The target is a bacterial transglycosylase SLT domain-containing protein.

Target sequence: MATWGLVVLAVLLLFDRAPGEQGAESAAEADPVEAARPAVTAALVDHLRSRNGSLSGEEQRRVVEAVLRSSRRHALDPYLVTAVLLVESDARPWAESGKGAIGLMQVMPHMAEKLPLAGNLATIESNVEAGCYILADNIRRLGEAQGISSYFWGRHIRGDAYLEKVERARERVRDSSPS

Starting minibinder: MPLTPAERRLERVFAEYMAQAGFPPAETARLFDRILEEQGPEVRAYLREGNEDALYERVLQVASRRGERTAPEADALRFYFVVAARRVKRELQA

Here is the predicted structure of the unmutated complex.
């Protein structure tokens, strides 16, 4: 029976908190979502405004909220998603490539046809969601570096230039976060 | 007010894109007419030498003003108008 099976359980409970966790526990157990979300939101809004002055304040917030929501849904770094968005469209929802990629994340319509989108691909929210879905799927299949590269190259990755551009943009976005 | 040939082409291209996106033709026609009524000089300036960012801002004022559209609907309307105008501008310069 278990009088001092309880002692063993207590040690296991302490062990759940103690082992190797000082950094990991702090990061994981704090609920930074509410506190970090306003600071992250403000930093991303400022970055979008600096790159595209034609977005209204409401639009800037809608883009950032779509980024935060879809990055959370797909387990992506929101600074990575923002970096891809800036590299692909410079924060212009009206962007269209010569090959028919559209919107903030430059999604090909045929890629979007396979996705469970709530609305038209040309909308801010649906475009960001589609891009995050594709990027996350790439990363799951190929790992982060090749998954990012595949966003541009598709199946045949032919160089590192896109990855380097995205990573530089990611660093700039992260560095502009309020301190 | 009579449409120029470029504006008639823009109307047709916009209507094609909007129909493919599932928007009703009557709503598309009304929106087109209002954009030209309120922002016609800016549309004509764009078709000559204008900036897409400025066109996008001007169409936003028309597409979102009525309160009858959700923000995602206004996004799609603005997107397809700007894309249609870009196509027409390229055709004029070809």

Nothing here is measured in a lab: every structure and every effect is a computational prediction.

## Design 1

The binder receives A21->R + Y80->F. A21, in helix 1, grazes target N120, while Y80, in helix 4, hydrogen-bonds to N120 and packs against it and target A122.

Predicted affinity is lower, so the starting design remains the incumbent, the best so far. The variant has no reliable pose. Arginine adds bulk and charge, and phenylalanine lacks the hydroxyl, but their effects cannot be separated.

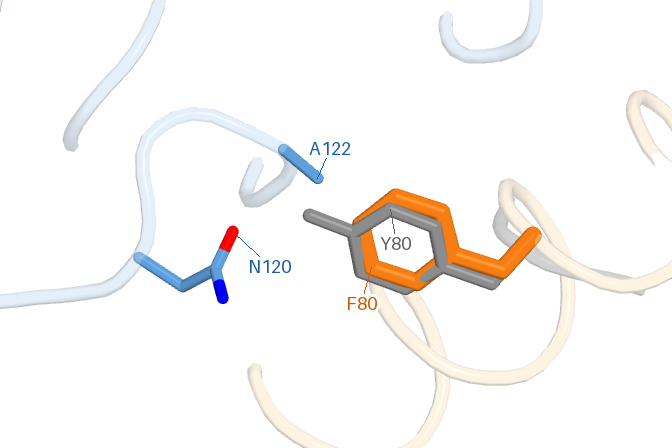
Y80->F beside target N120 and A122, with the old side chain gray, the new one orange and target residues blue. Here and below, any dashes link polar atoms that lie close in one sampled model; a bond that most other predictions lack is treated as absent in the text.

## Design 2

Next comes Y56->M + F79->L. In binder helix 3, Y56 hydrogen-bonds to target E59 and rests on P93 and W94. F79, in helix 4, lies against target W94, I102 and A122.

The pair lowers predicted affinity and is dropped. Its placement is uncertain, though losing two aromatic rings plausibly weakens the packing around target W94.

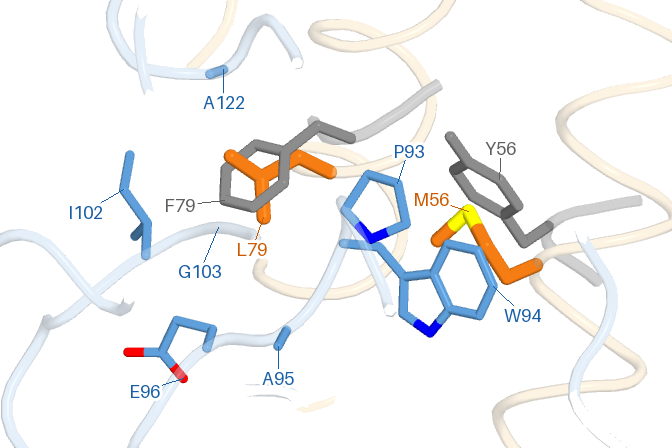
F79->L + Y56->M, with target residues including P93, W94, I102 and A122.

## Design 3

P72->N + F79->Q alters helix 4, where P72 touches target T123 and F79 covers W94, I102 and A122.

Predicted affinity is lower than the incumbent's, and neither replacement stays. No dependable pose emerges. A polar glutamine may suit F79's hydrophobic patch poorly, although the loss of proline could also matter.

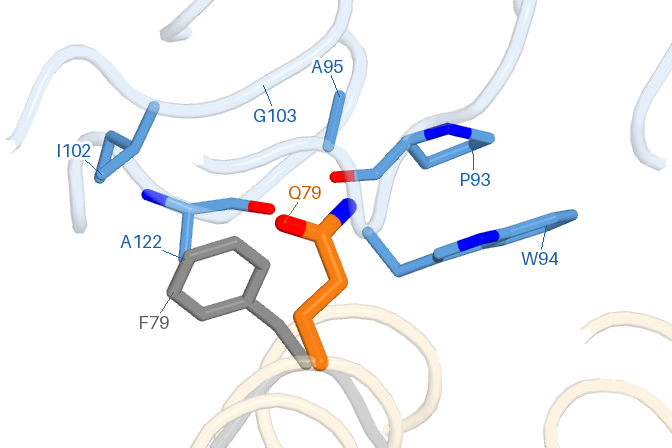
F79->Q laid onto the earlier design's pose, near target W94, I102 and A122.

## Design 4

Y80->S alone removes the binder ring that packs against target N120 and A122 and whose hydroxyl bonds to N120.

Predicted affinity is higher, making this the incumbent. Serine keeps no steady target contact, so the contacts do not explain the gain. Perhaps a large ring crowds this spot. Tyrosine's hydrogen bond appears dispensable, which makes its loss a doubtful explanation for design 1.

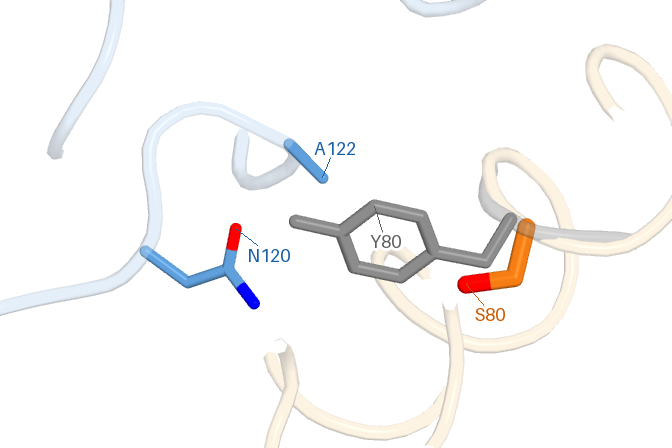
Y80->S beside target N120 and A122.

## Design 5

This design combines Y17->Q + E37->R + Y56->F. Binder Y17, in helix 1, brushes target E96, and E37, in helix 2, has no lasting contact. Y56 bonds to target E59 and packs against W94.

With lower predicted affinity, the set is discarded. The binder cannot be placed with confidence. Phenylalanine, like methionine earlier, cannot supply tyrosine's hydrogen bond to E59, a possible cause that neither design isolates.

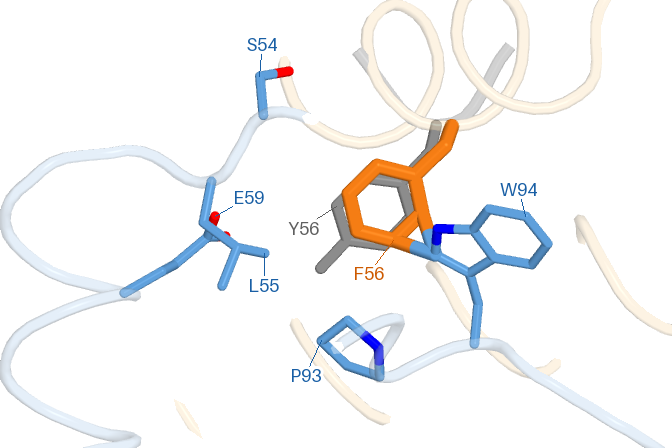
Y56->F among target S54, L55, E59, P93 and W94.

## Design 6

In helix 4, P72->L + V83->I replaces the binder residues touching target T123 and E96, respectively.

The incumbent stands, as predicted affinity is lower. The pose is unresolved. Both replacements of P72 accompany a loss, hinting that its rigid ring is useful, but each comes with another change.

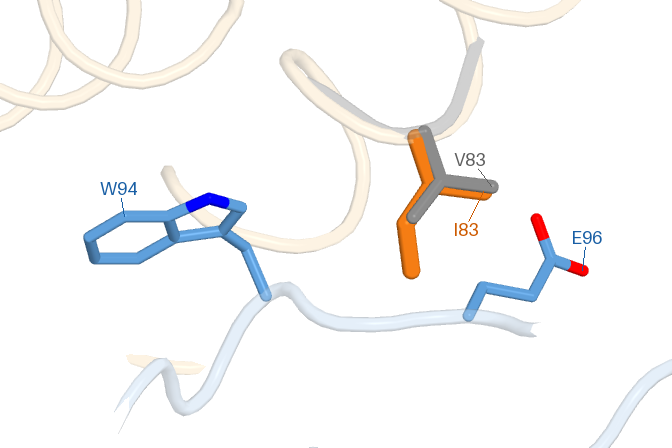
V83->I laid onto the earlier design's pose, near target W94 and E96.

## Design 7

A21->G removes a helix 1 methyl group that only just reaches target N120.

Predicted affinity is lower, and alanine stays. There is no trustworthy pose to inspect. So marginal a contact explains little; glycine's flexibility may instead loosen the helix. With arginine also part of a loss, position 21 may favor a small, helix-forming residue.

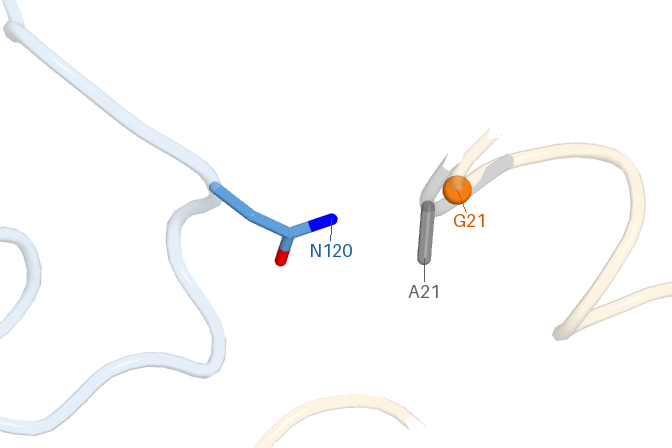
A21->G beside target N120.

## Design 8

E57->R reverses a charge in binder helix 3, where glutamate hydrogen-bonds to and packs against target S54.

Predicted affinity is essentially unchanged, and the incumbent keeps E57. Arginine makes both kinds of contact too. A neutral serine can donate or accept hydrogen bonds, which probably explains its tolerance of either charge.

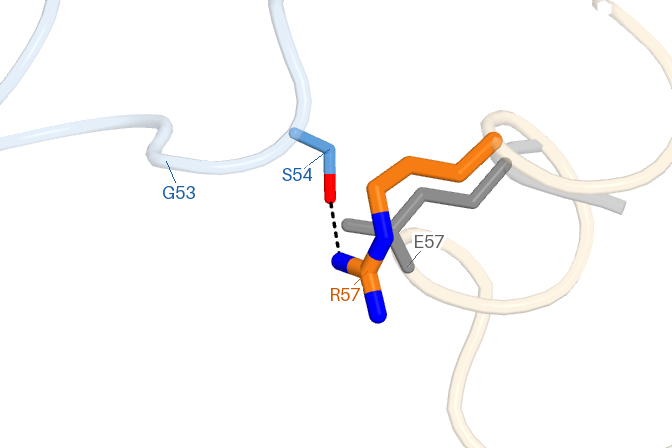
E57->R near target G53 and S54.

## Design 9

A71->G + R78->Y changes two helix 4 residues. A71 lightly touches target R62, while R78 forms a salt bridge with target E59 but also lies near the positive R62.

Predicted affinity is much lower, and both are set aside. No convincing pose is found. Tyrosine cannot form the salt bridge, and glycine may destabilize the helix; either could contribute.

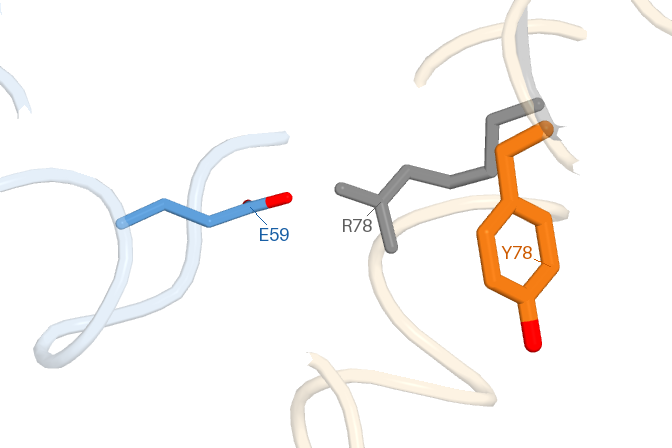
R78->Y laid onto the earlier design's pose, beside target E59.

## Design 10

R78->K changes only the binder arginine that pairs with target E59 close to target R62.

This gives higher predicted affinity and a new incumbent. Lysine keeps the salt bridge without the close approach to R62, and binder Y56 gains packing against E59. The likely lesson is that lysine's compact charged tip preserves the attraction with less repulsion than arginine's broad one.

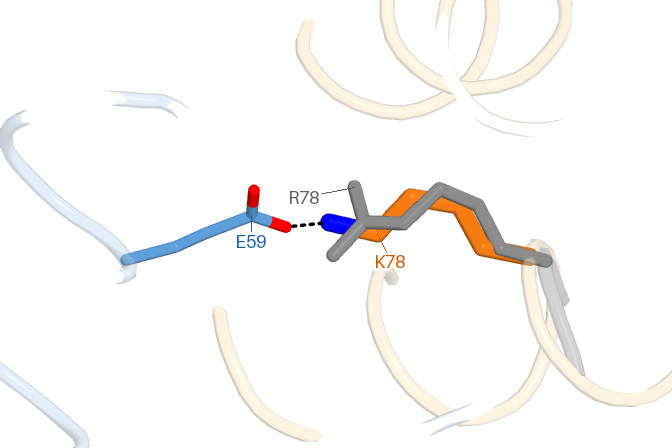
R78->K beside target E59.

## Design 11

A15->V + K89->Y involves binder positions in helices 1 and 4, neither in steady contact with the target.

Predicted affinity is far lower, so the incumbent is retained. The new residues also stay off the target, and binder F79 even gains packing against target E96. These contacts leave the loss unexplained; an effect on the binder's own fold is possible.

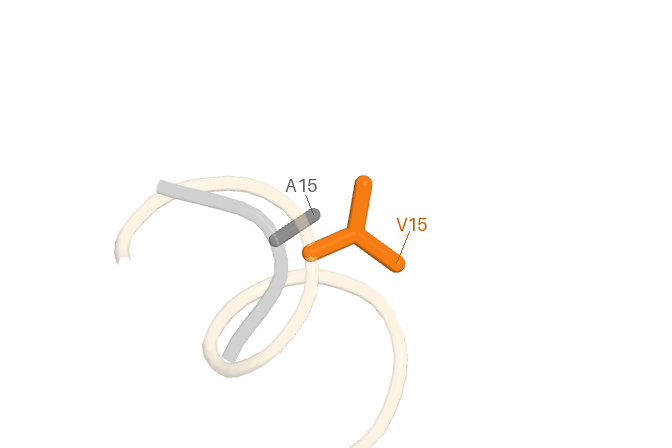
A15->V, with no target residue close enough to be drawn.

## Design 12

V83->L + R86->E acts on helix 4. V83 packs against target E96, while R86 forms a salt bridge with E96 and hydrogen-bonds to the backbone of target W94.

The pair is dropped, with much lower predicted affinity. Its binding geometry is uncertain, but glutamate would face E96 with a like charge and could not donate arginine's hydrogen bond. That is a likely cause, though leucine's extra bulk may share the blame.

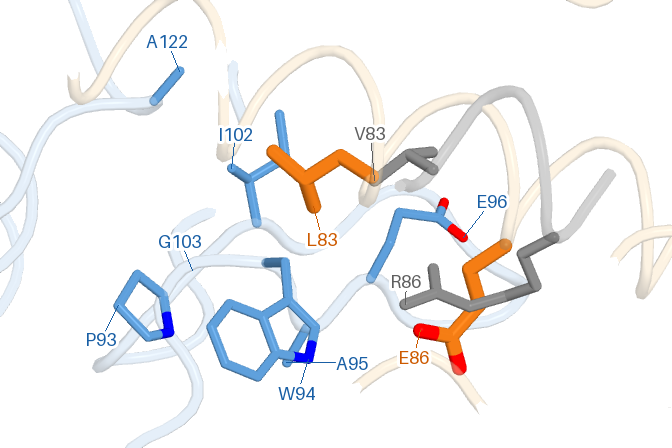
V83->L + R86->E, with target residues including W94, A95 and E96.

## Design 13

Here the replacements are E27->P + A76->V. Binder E27, in helix 2, has no stable target contact, and A76, in helix 4, skims target N120 and A122.

Predicted affinity is higher, and both enter the incumbent. Valine now packs against N120, while proline stays clear of the target. Filling a small gap could explain the gain, but so could a stiffer helix 2.

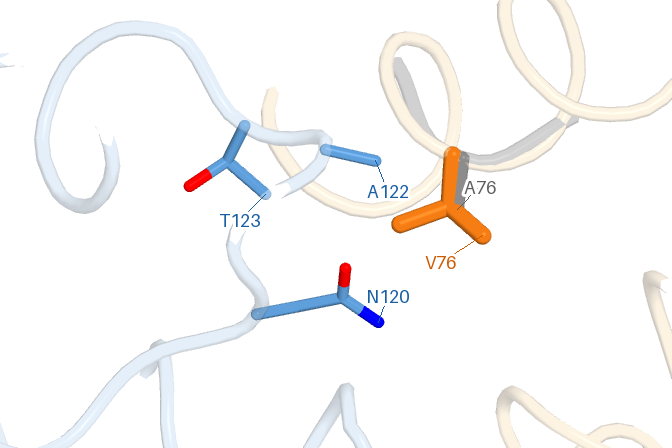
A76->V near target N120, A122 and T123, with the old binder laid onto the new pose.

## Design 14

V13->L + D53->P + R69->W spans helix 1, helix 3 and a binder loop. Of the three, only D53 steadily touches the target, with a backbone hydrogen bond involving S54, a salt bridge to R92 and packing against W94.

All three are carried forward, because predicted affinity is higher. Proline retains the S54 and W94 contacts but loses the salt bridge, which therefore seems inessential. L13 and W69 make no steady target contact. Proline may sit well against the tryptophan ring, though its share of the gain is unknown.

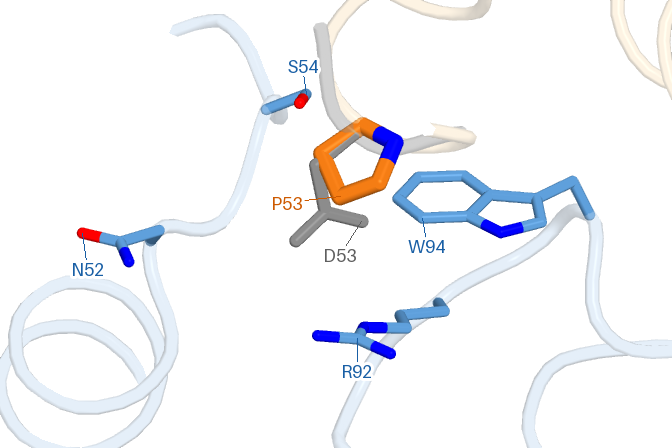
D53->P among target N52, S54, R92 and W94.

## Design 15

Y17->G + L31->V shrinks side chains in binder helices 1 and 2. Neither has a persistent target contact in the incumbent.

Higher predicted affinity makes this the new incumbent. The smaller residues do not engage the target either, so the interface offers no explanation. The binder's helices may settle together differently.

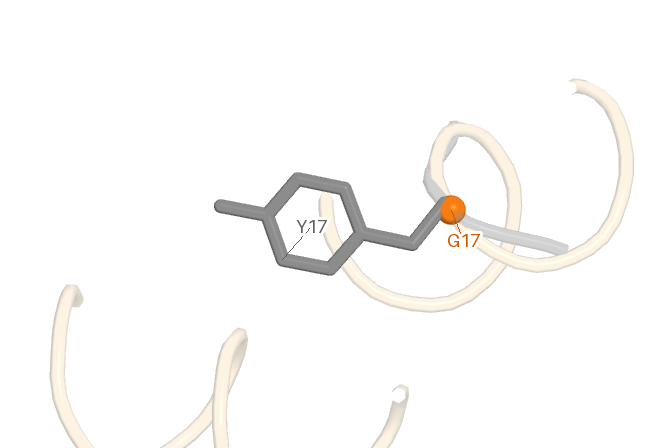
Y17->G, with no target residue near enough to be shown.

## Design 16

K78->R restores the original residue in helix 4, replacing the lysine that forms a salt bridge with target E59.

Predicted affinity is much lower, and lysine stays. Arginine keeps the bridge but again approaches target R62, while binder Q61 loses its hydrogen bonds to target E59 and the S54 backbone. Together with design 10, this suggests that arginine brings repulsion and can disturb the neighboring polar network.

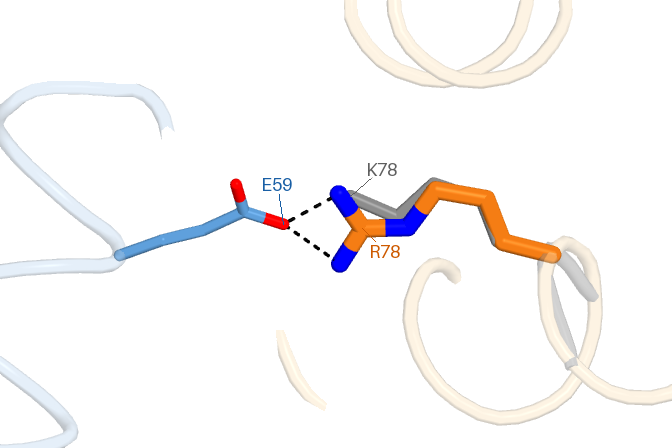
K78->R beside target E59, with the old binder laid onto the new pose.

## The resulting binder

Design 15 is the best overall, with a confidently modelled interface and far higher predicted affinity than the start. It carries V13->L + Y17->G + E27->P + L31->V + D53->P + R69->W + A76->V + R78->K + Y80->S.

Final sequence: MPLTPAERRLERLFAEGMAQAGFPPAPTARVFDRILEEQGPEVRAYLREGNEPALYERVLQVASRRGEWTAPEADVLKFSFVVAARRVKRELQA

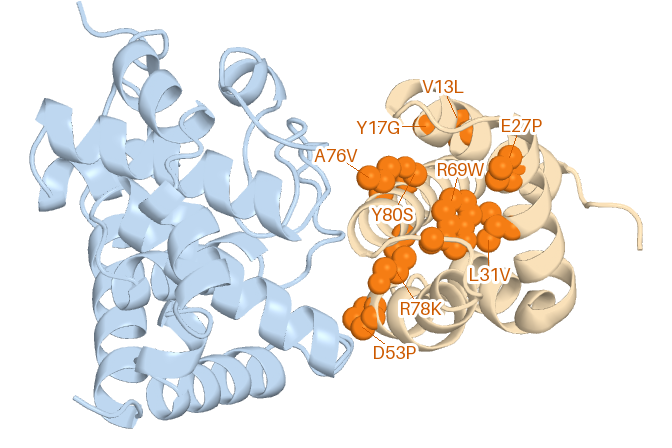
The whole final complex, with the target pale blue, the binder pale orange and side chains that differ from the start as orange spheres.

## What the target wants

The predictions favor a binder whose helices 3 and 4 surround target W94. Binder E52, P53, Y56, F79 and V82 all pack against it, with F79 also reaching target I102 and A122. Aromatic rings at 56 and 79 appear worth keeping, although their replacements are tested only in combinations.

At target E59, the best supported preference is lysine at binder position 78, alongside hydrogen bonds from Y56 and Q61. Target E96 is met by a compact valine at 83 and a positive arginine at 86, which also bonds to the W94 backbone. Binder D75 pairs with target R62 and bonds to the I124 backbone, but it lies near target E59 and E125 and is never varied.

Near target N120, the predictions favor modest side chains: alanine at binder position 21, serine at 80 and, less certainly, valine at 76. Position 57 tolerates glutamate or arginine against target S54.

They argue against arginine at 78, glycine at 21 and tyrosine at 80. More tentatively, they discourage a negative charge at 86, an uncharged residue at 78 and replacing P72. Positions away from the interface also need care, since changing them can move predicted affinity in either direction.